Student: The target is a bacterial 4-hydroxy-4-methyl-2-oxoglutarate aldolase: MKSTCDISDQLHPHVQYLDPIFKSYGGKTAFSGRIVTIKCFEDNSLVEEALKMNGKGCVLVVDAGESLRCAMLGDKRASDAIKNEWEGIVVNGSIRDSVMINSMAIGIRALGVCPRKSIKKGNGKRNLTVDFSNVKFIPNHYLYADEDGVIVIENKVNS

The starting minibinder is: MSPAEQAAADRFLAAYRRYKREGRGTADELVDELARLVAESDDDEPEARAYRNVAPRLWFGPPPDEPEFQRLFDEIAERLRRRRQ

Predicted starting complex, target first:
Amino acid sequence: MKSTCDISDQLHPHVQYLDPIFKSYGGKTAFSGRIVTIKCFEDNSLVEEALKMNGKGCVLVVDAGESLRCAMLGDKRASDAIKNEWEGIVVNGSIRDSVMINSMAIGIRALGVCPRKSIKKGNGKRNLTVDFSNVKFIPNHYLYADEDGVIVIENKVNS
Amino acid sequence: MSPAEQAAADRFLAAYRRYKREGRGTADELVDELARLVAESDDDEPEARAYRNVAPRLWFGPPPDEPEFQRLFDEIAERLRRRRQ
Repeated sequence: MKSTCDISDQLHPHVQYLDPIFKSYGGKTAFSGRIVTIKCFEDNSLVEEALKMNGKGCVLVVDAGESLRCAMLGDKRASDAIKNEWEGIVVNGSIRDSVMINSMAIGIRALGVCPRKSIKKGNGKRNLTVDFSNVKFIPNHYLYADEDGVIVIENKVNS
Repeated sequence: MSPAEQAAADRFLAAYRRYKREGRGTADELVDELARLVAESDDDEPEARAYRNVAPRLWFGPPPDEPEFQRLFDEIAERLRRRRQ
């Protein structure tokens, strides 16, 4: 995977840069893939459904409305993501089980942690443009994450 | 098939019948019911593997054209009917 810095040097100003307010969780600090989107609020039903599908080559982007009051995922959903070959997860909200997750072979970006579970009532929308932290996440565009940040571009970078 | 998977399969087949009758307007519902069926399915069952592999193409986009969309769901519905016999 090219570094986010190298991609920026190559493609600026045609790159979107996620604000550096997302913390890194999981044992992988770098990941990239095709964007799959969910918009939800304190309900993780669609997150569970997505992560139980084959996600090879994909990054799940969850716009959870910046809620810090409950977690969108914990270690069981992270385990689903690994089993189903998801490249990584970005959460505009909170996660839980961070100690366990940090020992797992997955990369997750989130605003923080909260031990409280979300509800599971089937609320949310999938496969739409979500917009947070100075990035417009369009489904099937590409996300690259590493230690220097998270960027979004329209087309995959050849590696 | 567990009671939860059986209920999800029944809902999927009902949505599929609506889609076959009405077309375009019910396609999102059908895709959503497939996602629920995948989530309730046993990972080790061969028929479950088939729709687990198809669901990402339909859920994540870009959507297949209408003939391919119909063919994919016709195949899934056929597999489910055979499994319930």

Tutor: Every structure and effect here comes from a prediction model's assessment of the interface, not from measurement.

Student: What do the binder mutations E40Q and P62L do?

Tutor: Predicted binding is reduced. E40, in helix 2, has no stable target contact, and loop residue P62 only grazes the target's N140. The variant cannot be placed confidently, which those sparse contacts don't explain. The starting design remains the incumbent.

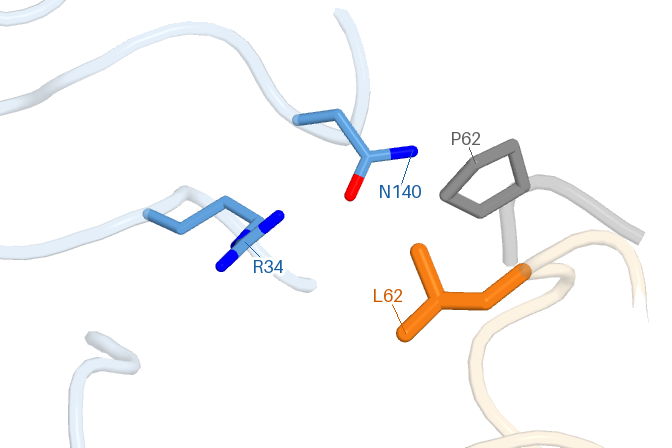
P62L near target R34 and N140, with the old side chain gray, the new one orange and target residues blue. These views use one predicted model apiece and draw its polar contacts as dashes; only those that persist from model to model count as bonds in the text.

Student: What about A39V with R57I?

Tutor: Predicted binding is improved, and both mutations carry forward. In helix 2, A39 only brushes target E49 and K52, whereas the larger valine rests against E48 and E49. Binder V38 also gains packing with target K52, and binder R52 a backbone hydrogen bond with target N54. Position 57 makes no steady contact either way, so valine seems the likelier contributor, though this pair cannot separate them.

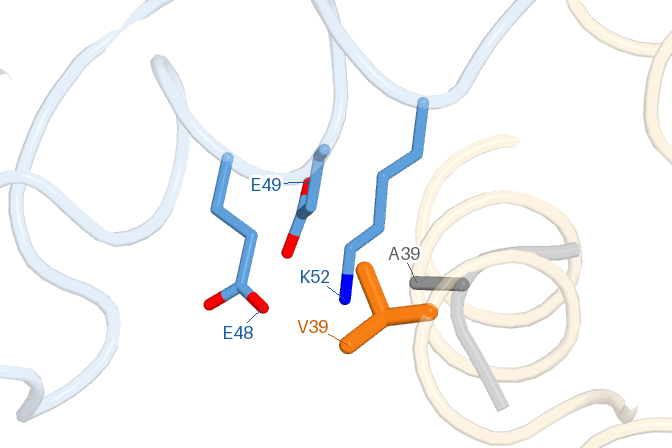
A39V beside target E48, E49 and K52.

Student: And R52Q with F60L?

Tutor: That is a large predicted loss. In helix 3, R52 lies against target K52 and bonds to N54's backbone, while glutamine merely skims N54. Binder F60 fills a hydrophobic patch of target V36, M53, C58 and W86, where leucine keeps only V36 and W86. Either mutation could be responsible.

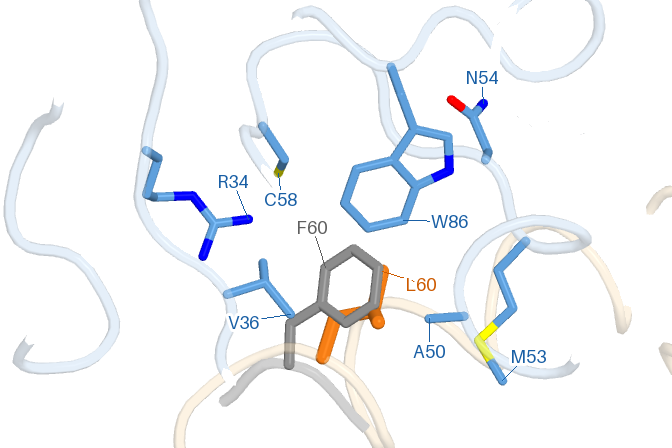
F60L among target R34, V36, A50, M53, N54, C58 and W86.

Student: How does P56I fare?

Tutor: It is predicted to weaken binding greatly. P56, in helix 3, sits against target M53, and with isoleucine no reliable binding arrangement emerges. Proline's compact ring or constrained backbone may matter more here than hydrophobicity alone.

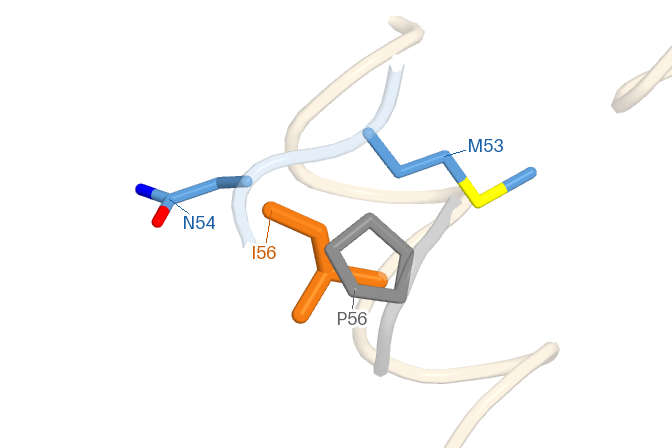
P56I beside target M53 and N54.

Student: What if R36M accompanies F60L?

Tutor: Predicted binding is sharply reduced, and the binder's placement becomes uncertain. R36, in helix 2, only grazes target E49, so suspicion falls on losing F60's aromatic ring from the hydrophobic patch, although its effect isn't isolated.

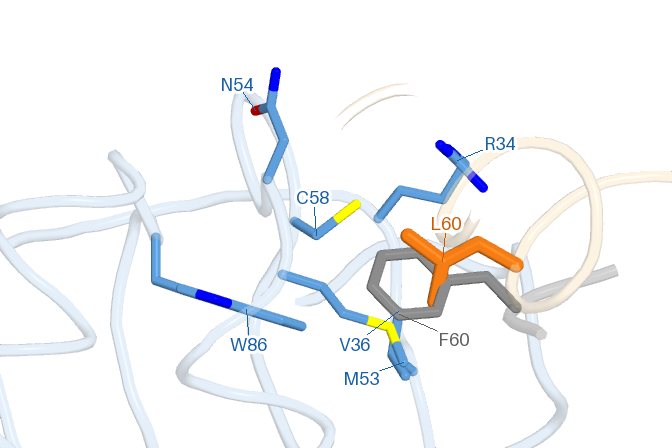
F60L with target R34, V36, M53, N54, C58 and W86.

Student: What happens with V38E and D43K?

Tutor: They bring a large predicted loss, with no dependable model of the complex. In the incumbent, V38 leans on target K52, and loop residue D43 forms a salt bridge with target K83. Lysine at 43 would put like charges together, and glutamate at 38 may pack poorly despite the neighboring positive charge.

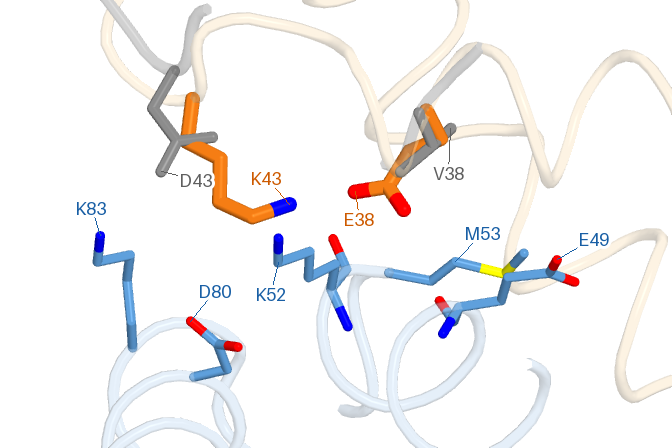
V38E and D43K laid onto the earlier design's pose, with target E49, K52, M53, D80 and K83.

Student: And P62R alone?

Tutor: It is predicted to diminish binding. Proline's faint touch on target N140 disappears, and arginine finds no lasting partner. Proline may help shape this loop, which would also fit the loss in the variant containing P62L.

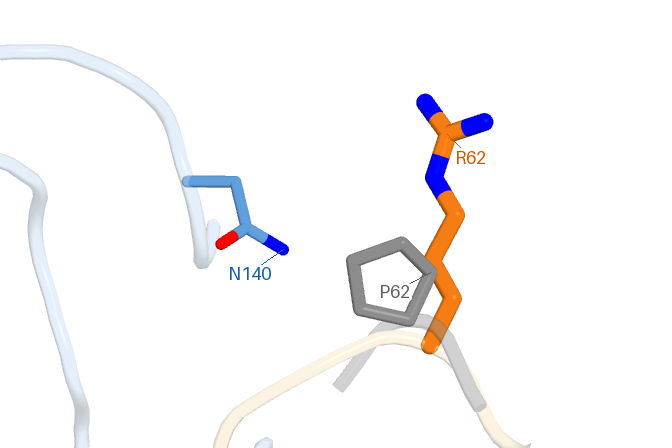
P62R near target N140.

Student: How about L58V with W59Q?

Tutor: Predicted binding is greatly reduced. W59, in helix 3, spreads across target V36, I38, A50, M53 and R126. Glutamine hydrogen-bonds to R126 and N127 but retains packing only with M53 and R126. Target R126 also loses its light contact with binder position 58, its salt bridge with D28 and its packing with V31. The polar bonds seem a poor substitute for a broad ring.

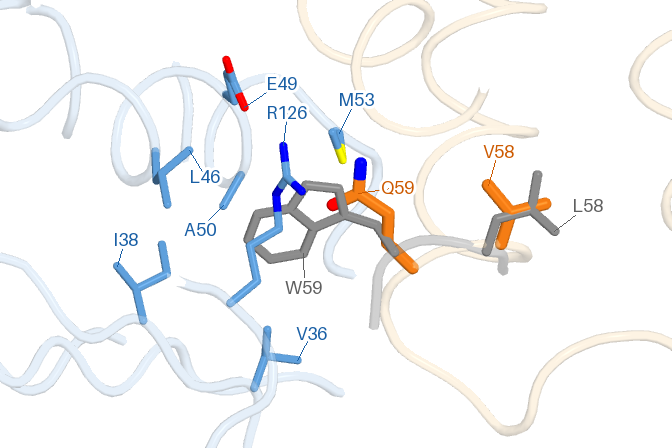
W59Q and L58V with target V36, I38, L46, E49, A50, M53 and R126.

Student: What does G61L do?

Tutor: It causes a large predicted loss. The backbone of G61, in the loop after helix 3, hydrogen-bonds to target N140, while leucine only brushes R34, N127 and N140. Binder R52 and N53 also lose their hydrogen bonds to target N54, suggesting that a side chain here shifts the neighboring helix.

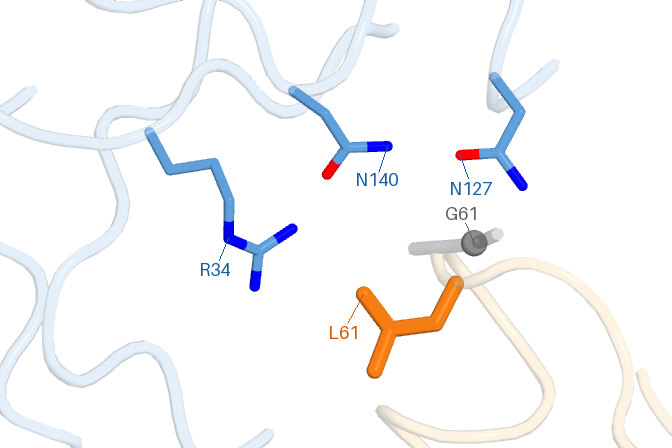
G61L near target R34, N127 and N140.

Student: And V39A together with F60L?

Tutor: The pair is predicted to weaken binding severely, leaving no trustworthy pose. Both mutations shrink side chains that meet the target, V39 at E48 and E49 and F60 at the hydrophobic patch. Every variant containing F60L fares badly, but each carries a second mutation.

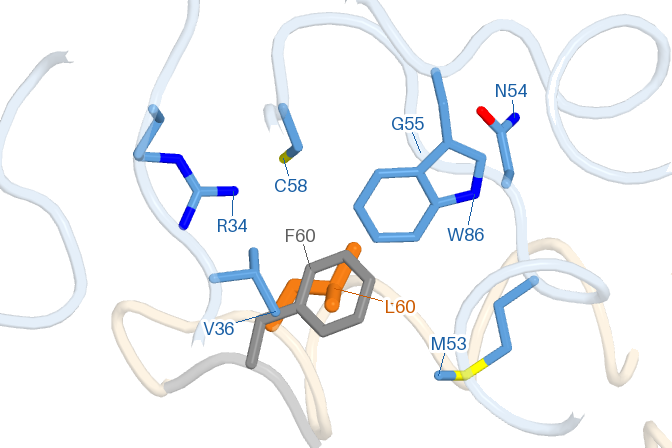
F60L amid target R34, V36, M53, N54, G55, C58 and W86.

Student: What about L80I?

Tutor: It is predicted to boost binding, and it joins A39V and R57I in the incumbent. Neither side chain at this helix 4 position steadily contacts the target. Elsewhere, binder D28 gains a backbone hydrogen bond to target R126, while F60 loses contact with target C58. The benefit is presumably indirect, perhaps through the binder's own packing.

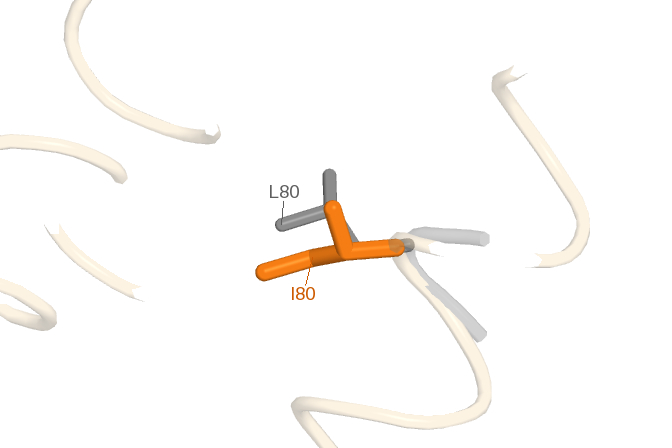
L80I, with no target residue close enough to draw.

Student: And I76L?

Tutor: Predicted binding is reduced. This helix 4 position also lacks steady target contact before and after. Binder W59 adds contacts with target L46 and R126, and F60 regains target C58, but D28 loses its backbone bond to R126. These mixed changes don't clearly explain the result.

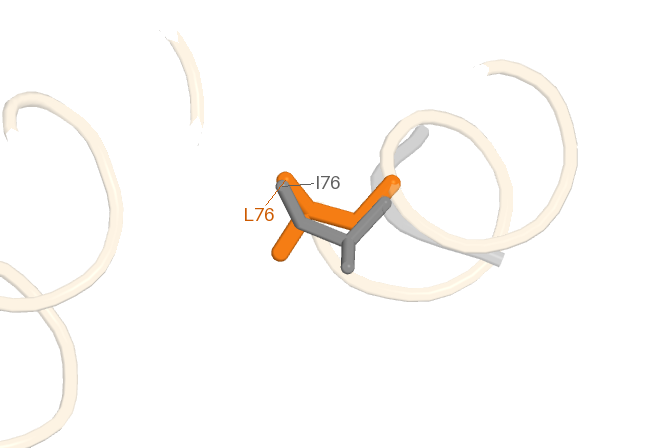
I76L, with no target residue within drawing range.

Student: How do V31D and W59M fare?

Tutor: They give a large predicted loss. Methionine keeps tryptophan's packing with target M53 and R126 and adds a backbone bond to N127, but gives up E49 and A50. In helix 2, V31 rests against target R126, which aspartate hardly reaches despite its complementary charge. Binder D28 loses its bonds to that arginine too.

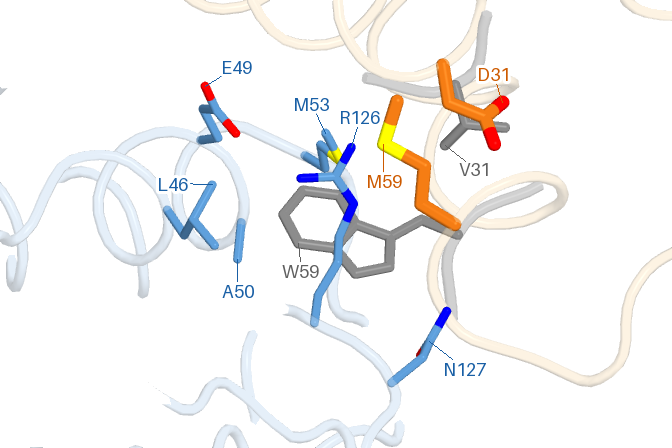
W59M and V31D with target L46, E49, A50, M53, R126 and N127.

Student: What does V39I do?

Tutor: Predicted binding is strongly reduced. Isoleucine keeps valine's contacts with target E48 and E49 and adds K52, while binder D28 loses its backbone bond to target R126. The contacts offer no clear explanation, though the extra bulk may change how helix 2 sits.

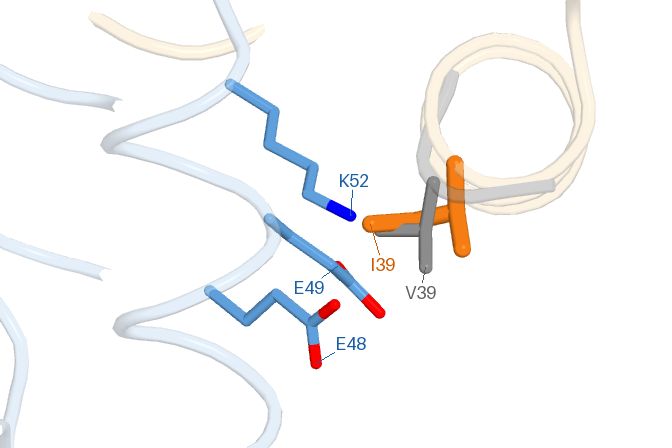
V39I beside target E48, E49 and K52.

Student: And R52D with P62W?

Tutor: They are predicted to diminish binding greatly, and the variant has no reliable placement. Aspartate lacks the long side chain that binder R52 can lay against target K52. Tryptophan may also disturb the loop where P62 skims target R34 and N140.

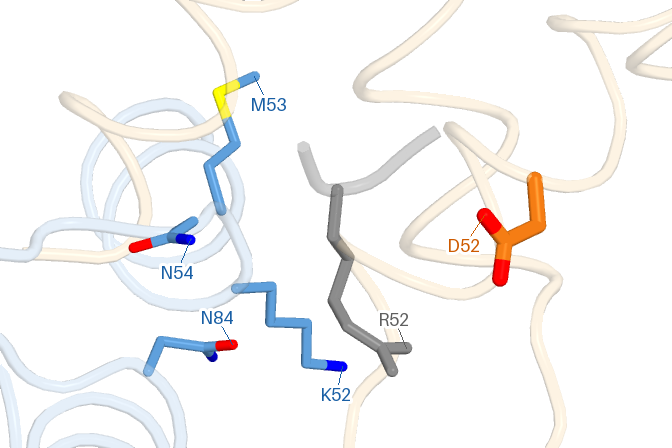
R52D laid onto the earlier design's pose, with target K52, M53, N54 and N84.

Student: What about P67G?

Tutor: Predicted binding is essentially unchanged, so the incumbent stays. Neither residue at this helix 4 position holds a target contact. Binder D28 loses its backbone bond to target R126 here as well, so that bond alone is unlikely to explain the other outcomes.

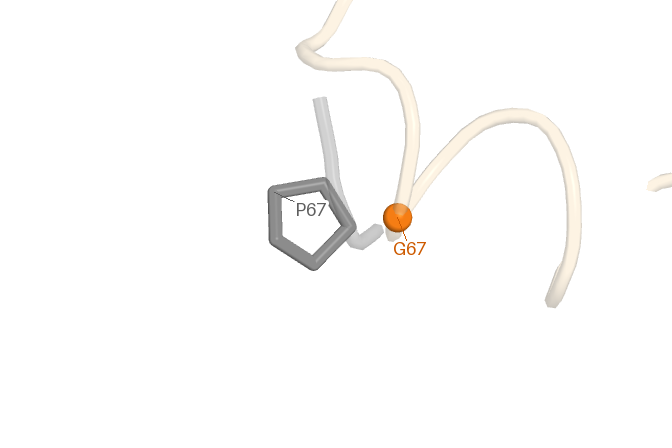
P67G, with no target residue near enough to show.

Student: What happens with A35L and R36M?

Tutor: There is a large predicted loss, with no convincing arrangement of the complex. In helix 2, A35 nestles against target E49, which R36 lightly touches. Leucine may crowd that spot, but both variants containing R36M fare badly, so losing the arginine could matter too.

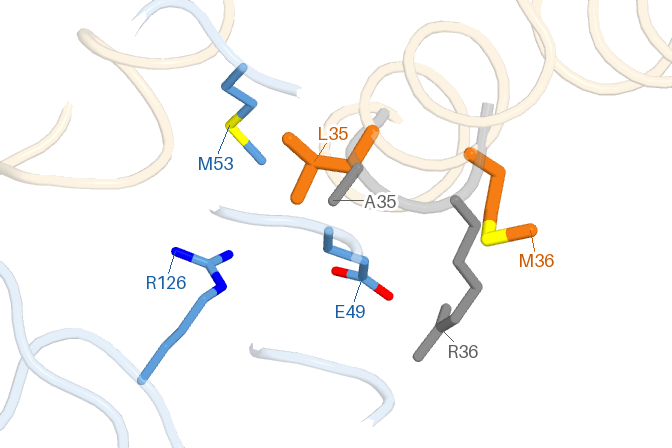
A35L and R36M with target E49, M53 and R126.

Student: And V38W with W59D?

Tutor: Predicted binding is heavily reduced, and the pose is uncertain. Aspartate puts a small, charged group where W59 covers target E49, A50, M53 and R126, while tryptophan may be too bulky where V38 meets target K52.

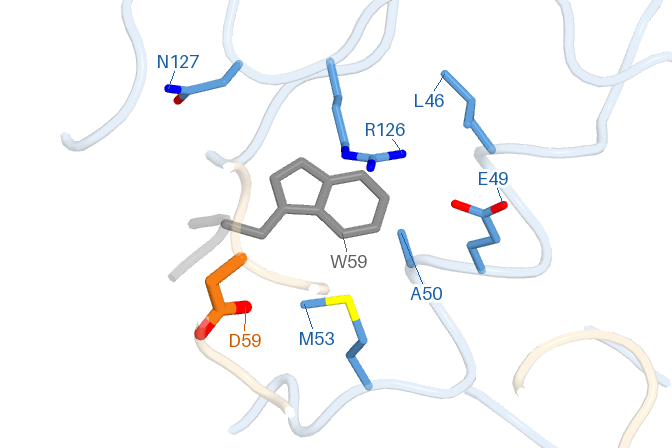
W59D with target L46, E49, A50, M53, R126 and N127.

Student: Which design comes out best?

Tutor: The one carrying A39V, R57I and L80I, a large predicted gain over the start: MSPAEQAAADRFLAAYRRYKREGRGTADELVDELARLVVESDDDEPEARAYRNVAPILWFGPPPDEPEFQRLFDEIAERIRRRRQ

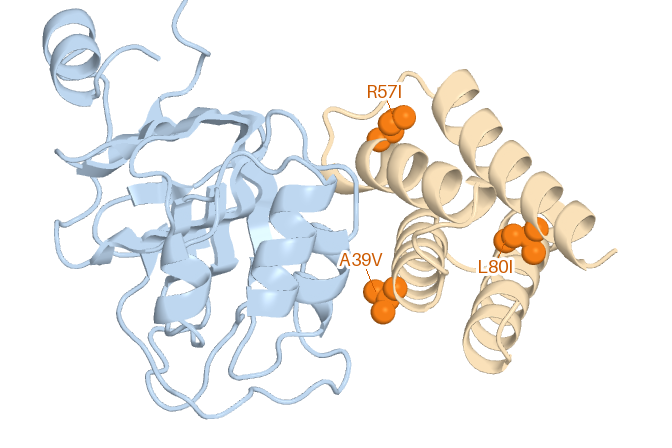
The whole final complex, with the target pale blue, the binder pale orange and side chains that differ from the start as orange spheres.

Student: What does this target want from a binder?

Tutor: The predictions favor large aromatic side chains on helix 3, with W59 over target E49, A50, M53 and R126, and F60 against target V36, M53 and W86. Variants shrinking either fare badly, though always with another mutation present. Single mutations support keeping proline at 56 and 62 and glycine at 61.

Along helix 2, they favor compact nonpolar residues: V31 at target R126, A35 at E49, V38 at K52 and V39 at E48 and E49. Around these, the binder's acidic D28 and D32 pair with target R126, and D43 with target K83, while binder R52 and N53 hydrogen-bond to target N54. Away from the interface, isoleucine is preferred to leucine at 76 and 80.

They argue against extra bulk at binder positions 39 and 61 and, less directly, against polar replacements at 31, 38 and 59 or charge reversals at 43 and 52.